The site on this enzyme asks a binder to solve several chemical problems at once. One side is a pocket lined with histidine and arginine, the usual furniture of a histidine phosphatase active site, where positive charge is concentrated. Beside it runs a strand that mixes lysines with oily residues and ends in an acid, and close by sit two more glutamates. A binder has to pair with the strand, fill the pocket, and put the right charge in the right place.

The target was a histidine phosphatase family protein from Bacteroidota, and the binder was a 67-residue minibinder. Every structure described here, and every gain, loss or standstill, is a computational estimate rather than a laboratory measurement.

Target sequence: MKKNRMLIALAFACGLFSYSSQAQESFKGKRTFYIVRHAEKDKGNDPAISAIGKDRAGDLYRTLKDKKIKLIMATQYRRTGMTADSLRLYNKIDSIQYSADATGEQFASAVRLRTGRAKNILVVGHSNTLPALVRQLGVQDYRVKELPESEYDNLFVVTVKNGRATLRQLKYGKLSPPQDEVKKMSLE
Starting binder sequence: QKFSFKPTSVELDLKKYQIKITLEDYDENGRKLVLTLTFDFSPGGKEIMEELYEKIKEILEKYRPPQ

A model of the two together, with the target as the first chain:
């Protein structure tokens, strides 16, 4: 007596949505979000990706070129868009901008309002904001507050279907070096 | 003249037993000023160093731009 499909069907009559993540409330069907931090960067204010970062952008292209990505989402910072440039240019994929924020609410709004019918989306973000993006897509039990600033090789795959989100964590490209005993928090 | 140094990084170096805070400001001619605060610990202080570093991160996270 745990589930009754007829009772569920009757509750549907009032136009209630079943549970869905706020970021995908209006989308019908399955979506897959491929989420990475921007590639390695130069120093300075709003820097470009470095030479090593350009190699990583190539690795990202090779990793995702056959995933039928239809939309790229990047922040207002140059390094996030540049991380996707190889994939964007070779596969001729449209890009939109979302605002980086601590809660991921601007990302969630952009997903709801500005992603149209795209089923497979590349999202490029930042080490201290990316975990919030994963939670905004519906992975509520993802408890990580930020990624280590030394790691550029993480690929998060979030699949959203019928209001349920699942996460796979992968690596791509050349592995980032292991963090040694020196830790650094950048505030620029 | 008055200065308003802002922190630009915090480092934890467990090999050197140091926490280093770098702060920056500009003088009236637009030249960058850098202040480095280095806190040395005895070799037995590794756990308190890590705890202090995490507390500093918690305080500063609210002001931190995207990384």
């Amino acid at each position: 007596m745990k589930k009754n499909r007829m009772l569920i069907a009757l509750a549907f009559a009032c136009g209630l949505f079943s549970y869905s993540s706020q970021a995908q409330e209006s989308f019908k069907g399955k979506r897959t979000f491929y989420i990475v931090r921007h590639a390695e960067k130069d120093k300075g204010n709003d820097p470009a990706i470095s030479a090593i970062g350009k190699d990583r952008a190539g690795d990202l292209y090779r990793t995702l070129k056959d995933k039928k990505i239809k939309l790229i989402m990047a922040t207002q910072y140059r390094r996030t868009g540049m991380t996707a440039d190889s994939l964007r240019l070779y596969n001729k994929i449209d890009s939109i901008q979302y605002s980086a924020d601590a809660t991921g609410e601007q990302f969630a709004s952009a997903v709801r309002l500005r992603t149209g019918r795209a089923k497979n989306i590349l999202v490029v973000g930042h080490s201290n904001t990316l975990p919030a993006l994963v939670r905004q897509l519906g992975v509520q039990d993802y408890r990580v507050k930020e990624l280590p600033e030394s790691e550029y090789d993480n690929l998060f795959v979030v699949t959203v279907k019928n209001g349920r989100a699942t996460l796979r964590q992968l690596k791509y490209g050349k592995l980032s070096p292991p963090q040694d005993e020196v830790k650094k928090m950048s505030l620029e | 003249q008055k200065f308003s140094f802002k922190p630009t990084s915090v480092e934890l170096d467990l090999k050197k037993y140091q926490i280093k805070i770098t702060l920056e400001d500009y003088d009236e001619n637009g030249r960058k000023l850098v202040l480095t605060l280095t806190f040395d610990f005895s070799p037995g202080g590794k756990e308190i160093m890590e705890e202090l570093y995490e507390k500093i991160k918690e305080i500063l996270e609210k002001y931190r731009p995207p990384q």

In the starting model, the binder's first strand (Thr8, Val10, Leu12) hydrogen-bonded backbone to backbone with target Leu187, Met185 and Lys183. Its helix placed Tyr53, Lys57 and Leu60 over the same target strand. Its C-terminal tail, Arg64 to Gln67, reached past target Glu146 and Glu149 into the pocket around His38, Arg79 and His126. This design was the first incumbent, and each round tested a swap against the incumbent of the moment.

## Round 1: Leu14 to Lys

The swap of binder Leu14 to Lys was predicted to weaken binding severely, and the incumbent stayed. Leu14 lies in the loop after the first strand, where its backbone paired with the backbone of target Glu181. With Lys there, the model no longer settled on a trustworthy placement. A charged chain may simply have been a poor stand-in for an oily one, although the contacts do not show what the leucine side chain was doing.

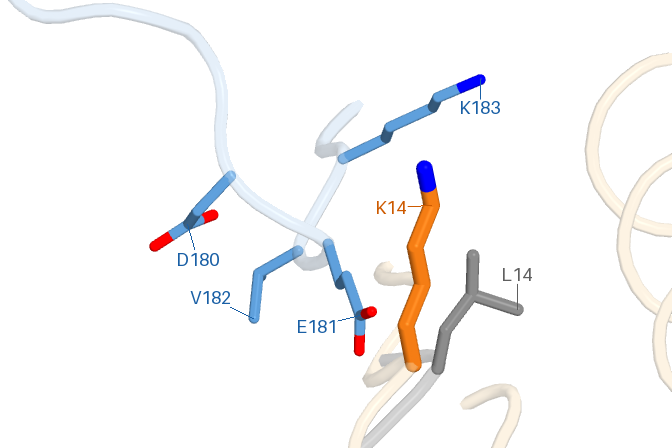
Binder Leu14 to Lys, with the variant laid onto the earlier design's pose; old side chain gray, new one orange, target residues Asp180 to Lys183 blue. Each close-up shows one of several predicted models, with close polar atoms joined by dashes; the text follows the consensus of the predictions, so the two can differ.

## Round 2: Asp13 to Thr

Changing binder Asp13 to Thr left predicted binding about where it was, so the incumbent was kept. Asp13, at the end of the first strand, had rested against target Val182. Thr made only slight contact with Val182 and Glu181, and the hydrogen bond from Tyr53's side chain to the Met185 backbone disappeared. The acid's charge seems to have contributed little here.

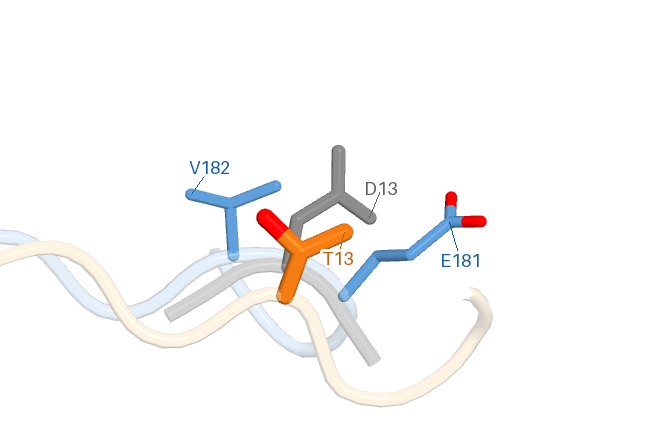
Binder Asp13 to Thr, beside target Glu181 and Val182.

## Round 3: Gln67 to Arg

With Arg in place of Gln67, the binder was predicted to bind far more weakly, and the incumbent held. Gln67 is the binder's last residue. Its backbone hydrogen-bonded to target Arg37, His38 and Asn128, while its side chain bonded to the backbone of Ser186. No reliable pose emerged for the variant. A likely reason is charge: arginine brought a positive group close to target Arg37.

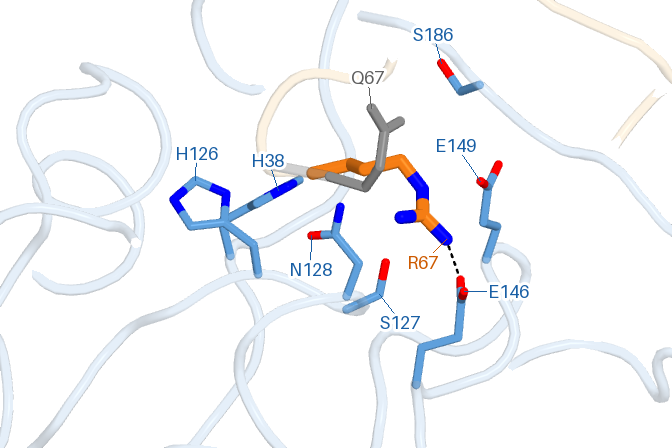
Binder Gln67 to Arg, among target His38, His126, Asn128, Glu146, Glu149 and Ser186.

## Round 4: Thr38 to Ile

The Thr38 to Ile swap was predicted to strengthen binding, and it became the new incumbent. Residue 38 is in the binder's third strand and had no steady contact with the target before or after. The interface therefore does not explain the gain. An oilier residue may have suited the binder's own fold better, but that is a guess.

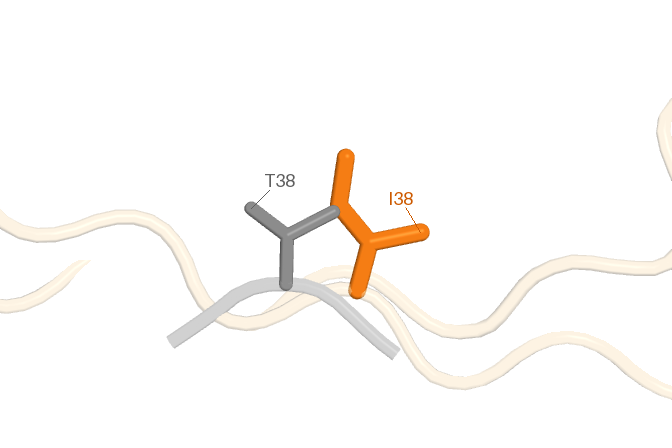
Binder Thr38 to Ile, with no target residue close enough to be drawn.

## Round 5: Val10 to Ile

Replacing Val10 with Ile gave a binder predicted to bind more weakly, so it was not carried forward. Val10 sits mid-strand, its backbone paired with that of target Met185. The pairing survived, and the longer side chain even gained packing against Met185. Elsewhere, Glu11 lost its contact with Val182 and Tyr53 its hydrogen bond to the Met185 backbone. The extra bulk may have disturbed the neighboring contacts.

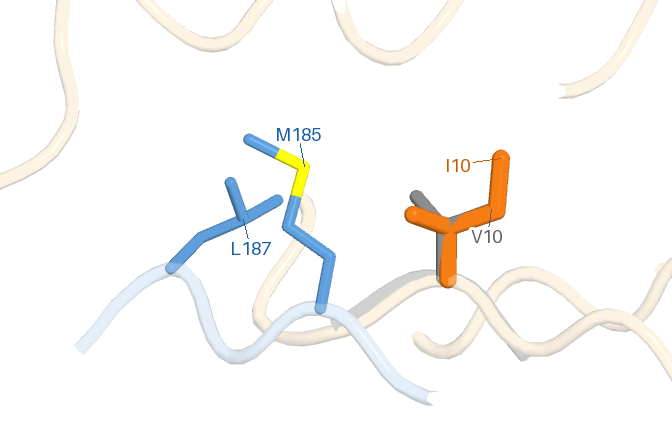
Binder Val10 to Ile, beside target Met185 and Leu187.

## Round 6: Ser9 to Gly

Predicted binding weakened when Ser9 became Gly, and the incumbent remained. Ser9, in the first strand, had packed against target Lys184; Gly only grazed Met185 and Ser186. Around it, Thr8 and Tyr63 picked up packing on Leu187, while Pro7 lost its own, Thr8 let go of Glu188, and Tyr53's hydrogen bond went missing. Glycine has no side chain and is unusually flexible, which may have loosened this strand.

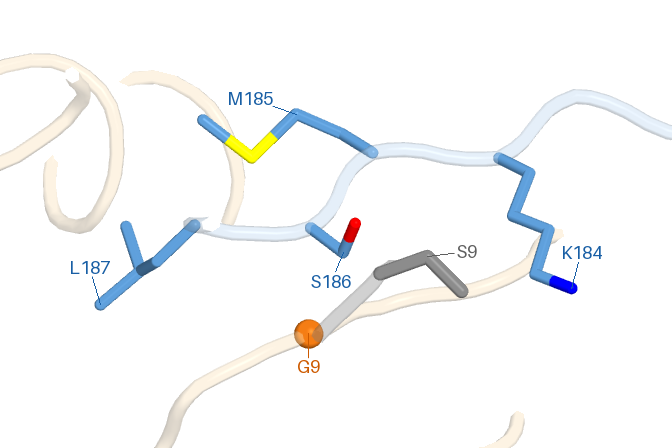
Binder Ser9 to Gly, along target Lys184, Met185, Ser186 and Leu187.

## Round 7: Lys57 to Leu

Once Lys57 was swapped to Leu, the design was predicted to bind more weakly than the incumbent, which stayed in place. Lys57 is on the helix and lay against target Met185, and in the starting model it had also formed a salt bridge with Glu146. Leu kept the Met185 contact, but Tyr53's hydrogen bond was lost. Since the oily contact survived, the missing positive charge near Glu146 is a reasonable suspect.

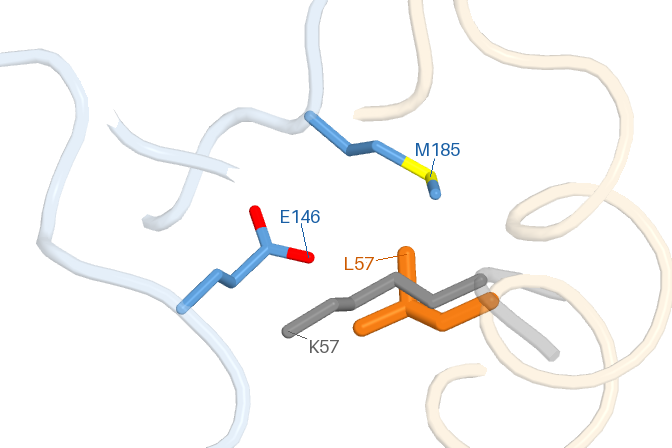
Binder Lys57 to Leu, beside target Glu146 and Met185.

## Round 8: Leu12 to Thr

Leu12 to Thr was predicted to weaken binding by a wide margin, leaving the incumbent unchanged. Leu12 belongs to the first strand, where its backbone paired with target Lys183 and its side chain lay along the same lysine. The model gave no dependable placement with Thr. The shorter, more polar side chain probably could not replace leucine's oily surface.

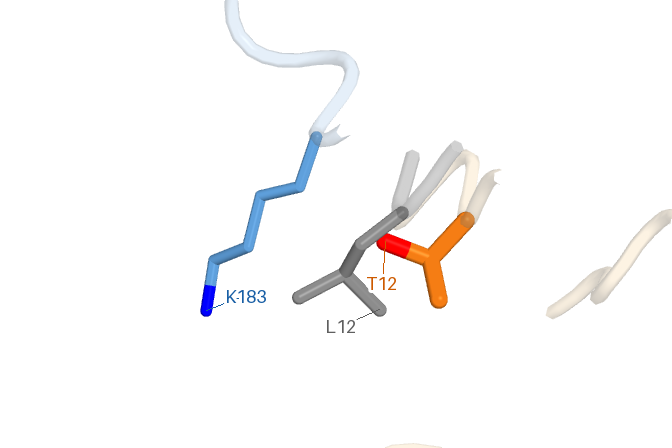
Binder Leu12 to Thr, beside target Lys183.

## Round 9: Pro66 to Ser

The Pro66 to Ser variant was predicted to bind much more weakly, and the incumbent carried on. Pro66 is the tail residue that filled the pocket, resting on target Tyr77, Ala100 and His126 while its backbone hydrogen-bonded to Arg79. With Ser, the pose could not be trusted. Serine is smaller and more polar, so it probably filled this space less well.

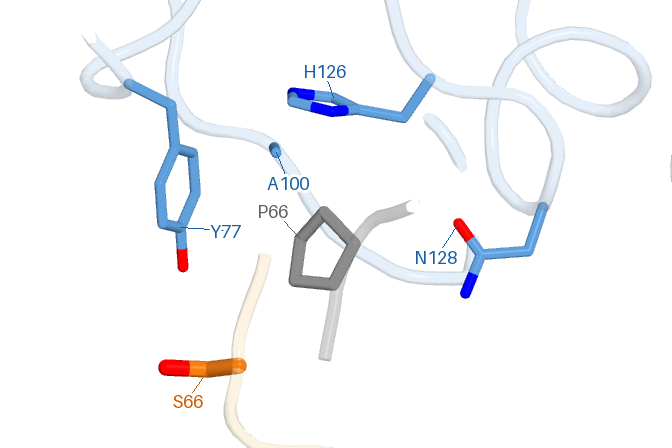
Binder Pro66 to Ser, with the variant laid onto the earlier design's pose; target Tyr77, Ala100, His126 and Asn128 are drawn.

## Round 10: Glu24 to Val

Turning Glu24 into Val was predicted to cost a great deal of binding, and the incumbent was retained. Glu24, in the second strand, sat near target Glu188, and two negative charges repel. Removing one might have been expected to help, yet the model lost its confident pose. The contacts do not explain this, and they serve as a reminder that a residue can matter for reasons the interface does not reveal.

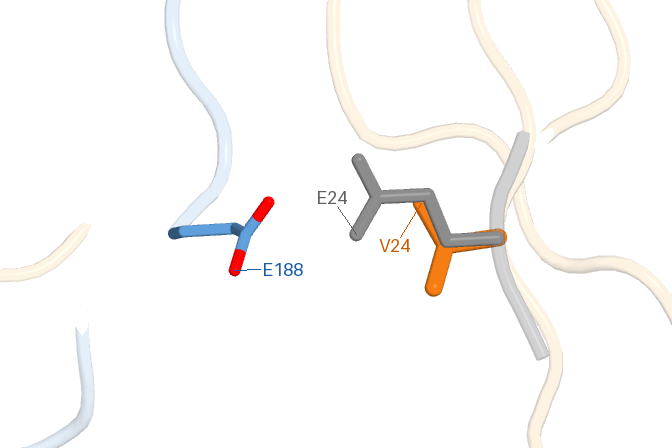
Binder Glu24 to Val, with the variant laid onto the earlier design's pose near target Glu188.

## Round 11: Tyr53 to Phe

Tyr53 to Phe made no real difference to predicted binding, so the incumbent kept its place. On the helix, Tyr53 had packed against target Lys183 and hydrogen-bonded to the Met185 backbone. Phe kept the packing but has no hydroxyl for the hydrogen bond; contacts from Glu11 to Val182 and Lys15 to Glu181 also dropped out. The aromatic ring appears to have been the more important part. That fits round 2, where the same hydrogen bond vanished at little cost.

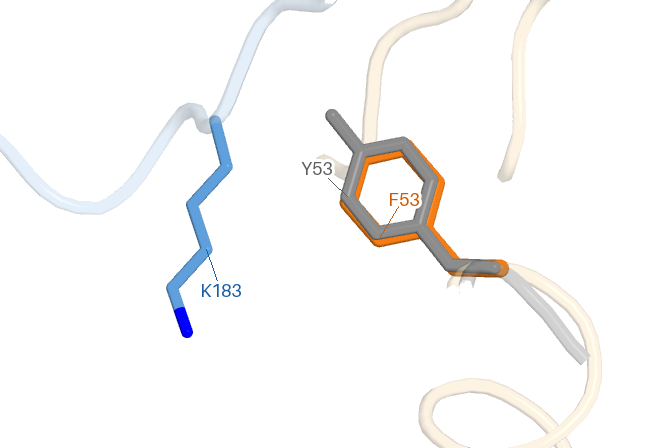
Binder Tyr53 to Phe, with the old binder laid onto the new pose beside target Lys183.

## Round 12: Leu12 to Pro and Glu61 to Ala

Together, Leu12 to Pro and Glu61 to Ala were predicted to weaken binding drastically, and the incumbent stood. Leu12 paired with and packed on target Lys183; Glu61, on the helix, touched Met185 but sat near the like-charged Glu146. Neither new residue had a trustworthy position. Proline generally disrupts a paired strand, so it is the likelier culprit, but the two swaps were never separated.

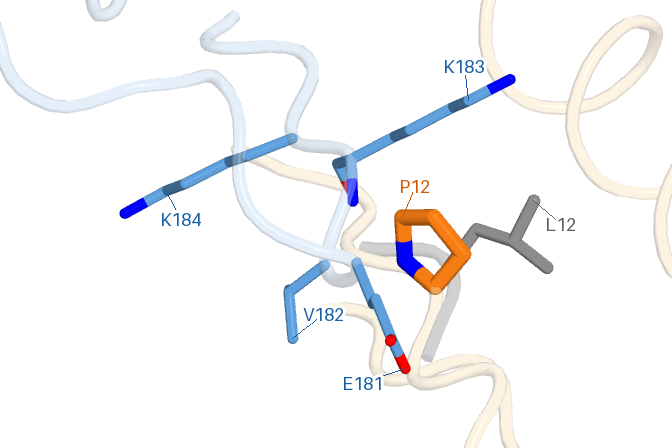
Binder Leu12 to Pro, from the paired swap, laid onto the earlier design's pose beside target Glu181 to Lys184.

## Round 13: Pro65 to Lys

The Pro65 to Lys swap was predicted to bind more tightly, and it became the incumbent. Pro65, in the tail, had hydrogen-bonded through its backbone to target Asn128 and packed on Leu187 and Glu188. Lys kept the Asn128 bond and the Glu188 contact, and it traded packing on Leu187 for a backbone pairing with it. Gln67's side chain regained its bond to the Ser186 backbone, while Glu61 lost its Met185 contact. A positive chain beside the acidic Glu188 is a plausible source of the gain.

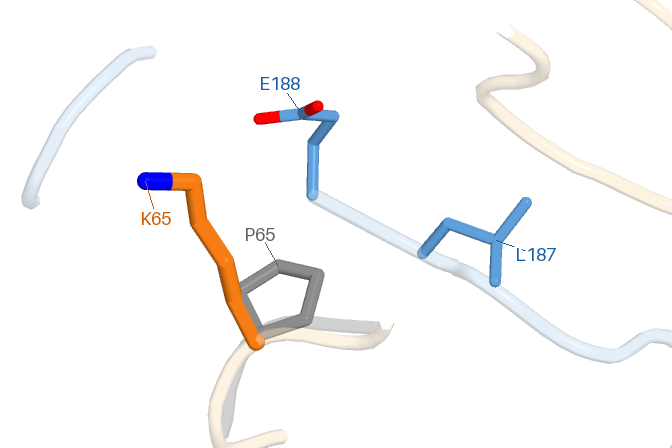
Binder Pro65 to Lys, beside target Leu187 and Glu188.

## Round 14: Val34 to Thr

Swapping Val34 for Thr was predicted to leave binding essentially unchanged, and the incumbent stayed. Residue 34 is in the third strand and met no part of the target steadily in either version. Both side chains are similar in size and branched near the backbone, so this position probably tolerated the added polarity.

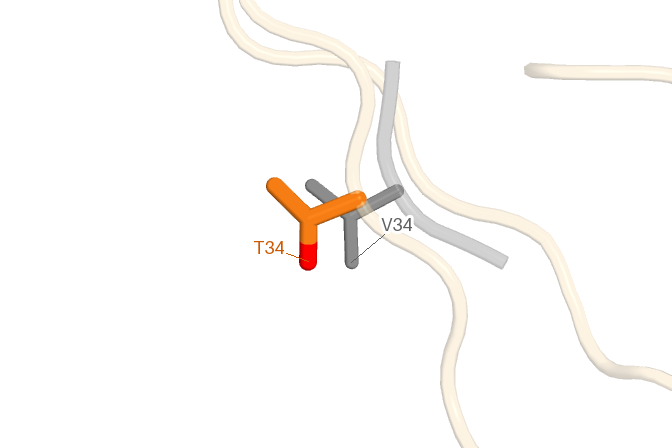
Binder Val34 to Thr, with no target residue close enough to be drawn.

## Round 15: Leu23 to Phe

No meaningful shift in predicted binding followed Leu23 to Phe, and the incumbent was kept. Leu23 lies in the second strand, without steady target contact before or after. Glu61 regained packing on target Met185, but this brought no visible benefit. One oily residue had replaced another, which may be why so little changed.

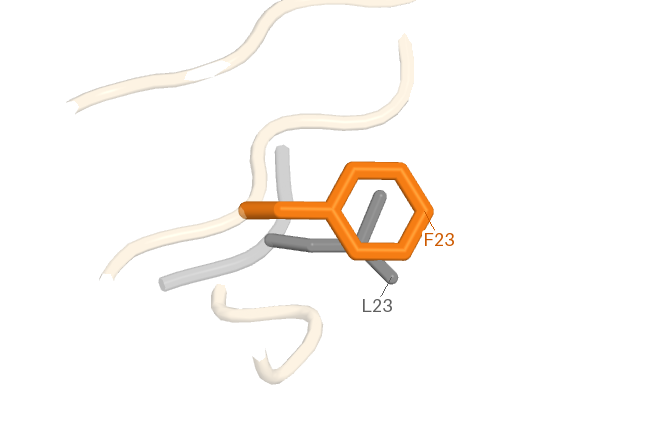
Binder Leu23 to Phe, with no target residue close enough to be drawn.

## Round 16: Ser4 to Asn

The change from Ser4 to Asn was predicted to weaken binding heavily, so the incumbent survived. Ser4 is in the loop before the first strand and never touched the target steadily. Even so, contacts shifted: Ser9 reached Ser186, and Leu60 and Glu61 packed on Met185, while Thr8 and Lys65 both lost Glu188 and Tyr53 lost its hydrogen bond. The grip on Glu188 slackened, but the contacts do not account for so large a drop.

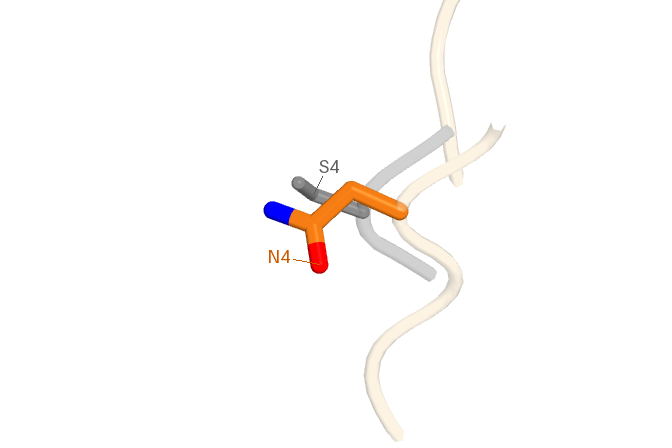
Binder Ser4 to Asn, with the old binder laid onto the new pose and no target residue close enough to be drawn.

## Round 17: Glu51 to Lys and Lys62 to Pro

Made together, Glu51 to Lys and Lys62 to Pro were predicted to strengthen binding, and the pair became the incumbent. Both positions are on the helix, and neither had steady target contact before or after. The interface offers no explanation, and because the swaps were tried only as a pair, the gain cannot be assigned to either one.

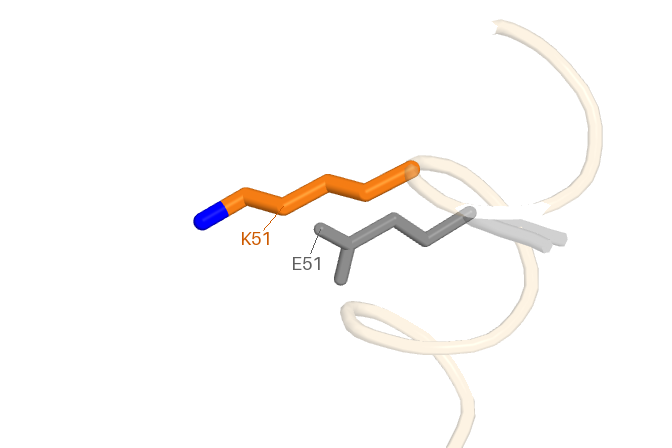
Binder Glu51 to Lys, from the paired swap, with no target residue close enough to be drawn.

## Round 18: Pro66 to Ala

With Pro66 changed to Ala, the binder was predicted to bind more weakly, and the incumbent was not replaced. Ala still touched target Tyr77 and His126, and its backbone still bonded to Arg79, but the contact with Ala100 was gone. Glu11 also lost Val182. Alanine is smaller than proline, so the pocket was probably less well filled.

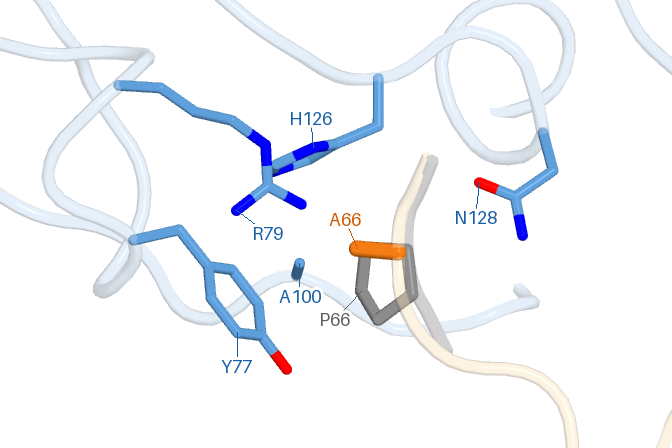
Binder Pro66 to Ala, in the pocket with target Tyr77, Arg79, Ala100, His126 and Asn128.

## The final design and what this target wants

The best design overall was the incumbent from round 17, which carried Thr38 to Ile, Pro65 to Lys, Glu51 to Lys and Lys62 to Pro. It was predicted to bind far more tightly than the starting design, with a confident interface in which Lys65 also formed a salt bridge with target Glu188.

Final binder sequence: QKFSFKPTSVELDLKKYQIKITLEDYDENGRKLVLTLIFDFSPGGKEIMEKLYEKIKEILEPYRKPQ

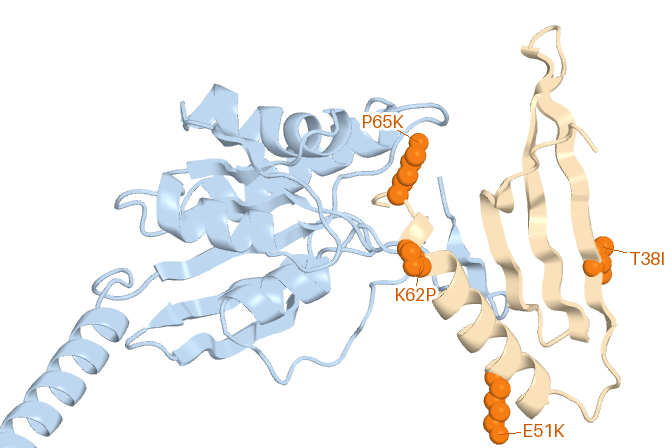
The whole final complex, target pale blue and binder pale orange, with the side chains that differ from the start shown as orange spheres.

The predictions favor a binder that keeps its first strand paired with the target's Lys183, Met185 and Leu187. Within that strand, position 12 wanted a large oily side chain: Thr fared very badly, as did Pro, though Pro came with a second swap. Position 10 favored Val over the bulkier Ile, and position 9 favored Ser over Gly. Position 13 was more forgiving, accepting Thr for Asp. At position 14, just beyond the strand, Leu was much preferred to Lys.

The tail needed the most exact chemistry. Position 66 favored proline in the pocket by Tyr77, Ala100 and His126; Ala was worse and Ser much worse. Position 67 favored the neutral, polar Gln, and a positive Arg near target Arg37 is best avoided. Position 65 favored Lys, which suits the acidic Glu188.

On the helix, the predictions favored a positive side chain at position 57, near Glu146, and an aromatic ring at position 53, with or without its hydroxyl. Arg64 bridged Glu146 and Glu149 in the final model, but no swap tested it.

Residues away from the interface also deserve care. Ile at position 38 helped, and so did the pair at 51 and 62, while Asn at position 4 and Val at position 24 were very costly for reasons the contacts leave open. Nor did a new contact guarantee a better design, as Ile at position 10 showed. What the predictions favor is a well-paired strand, a snugly filled pocket and charges set opposite their partners.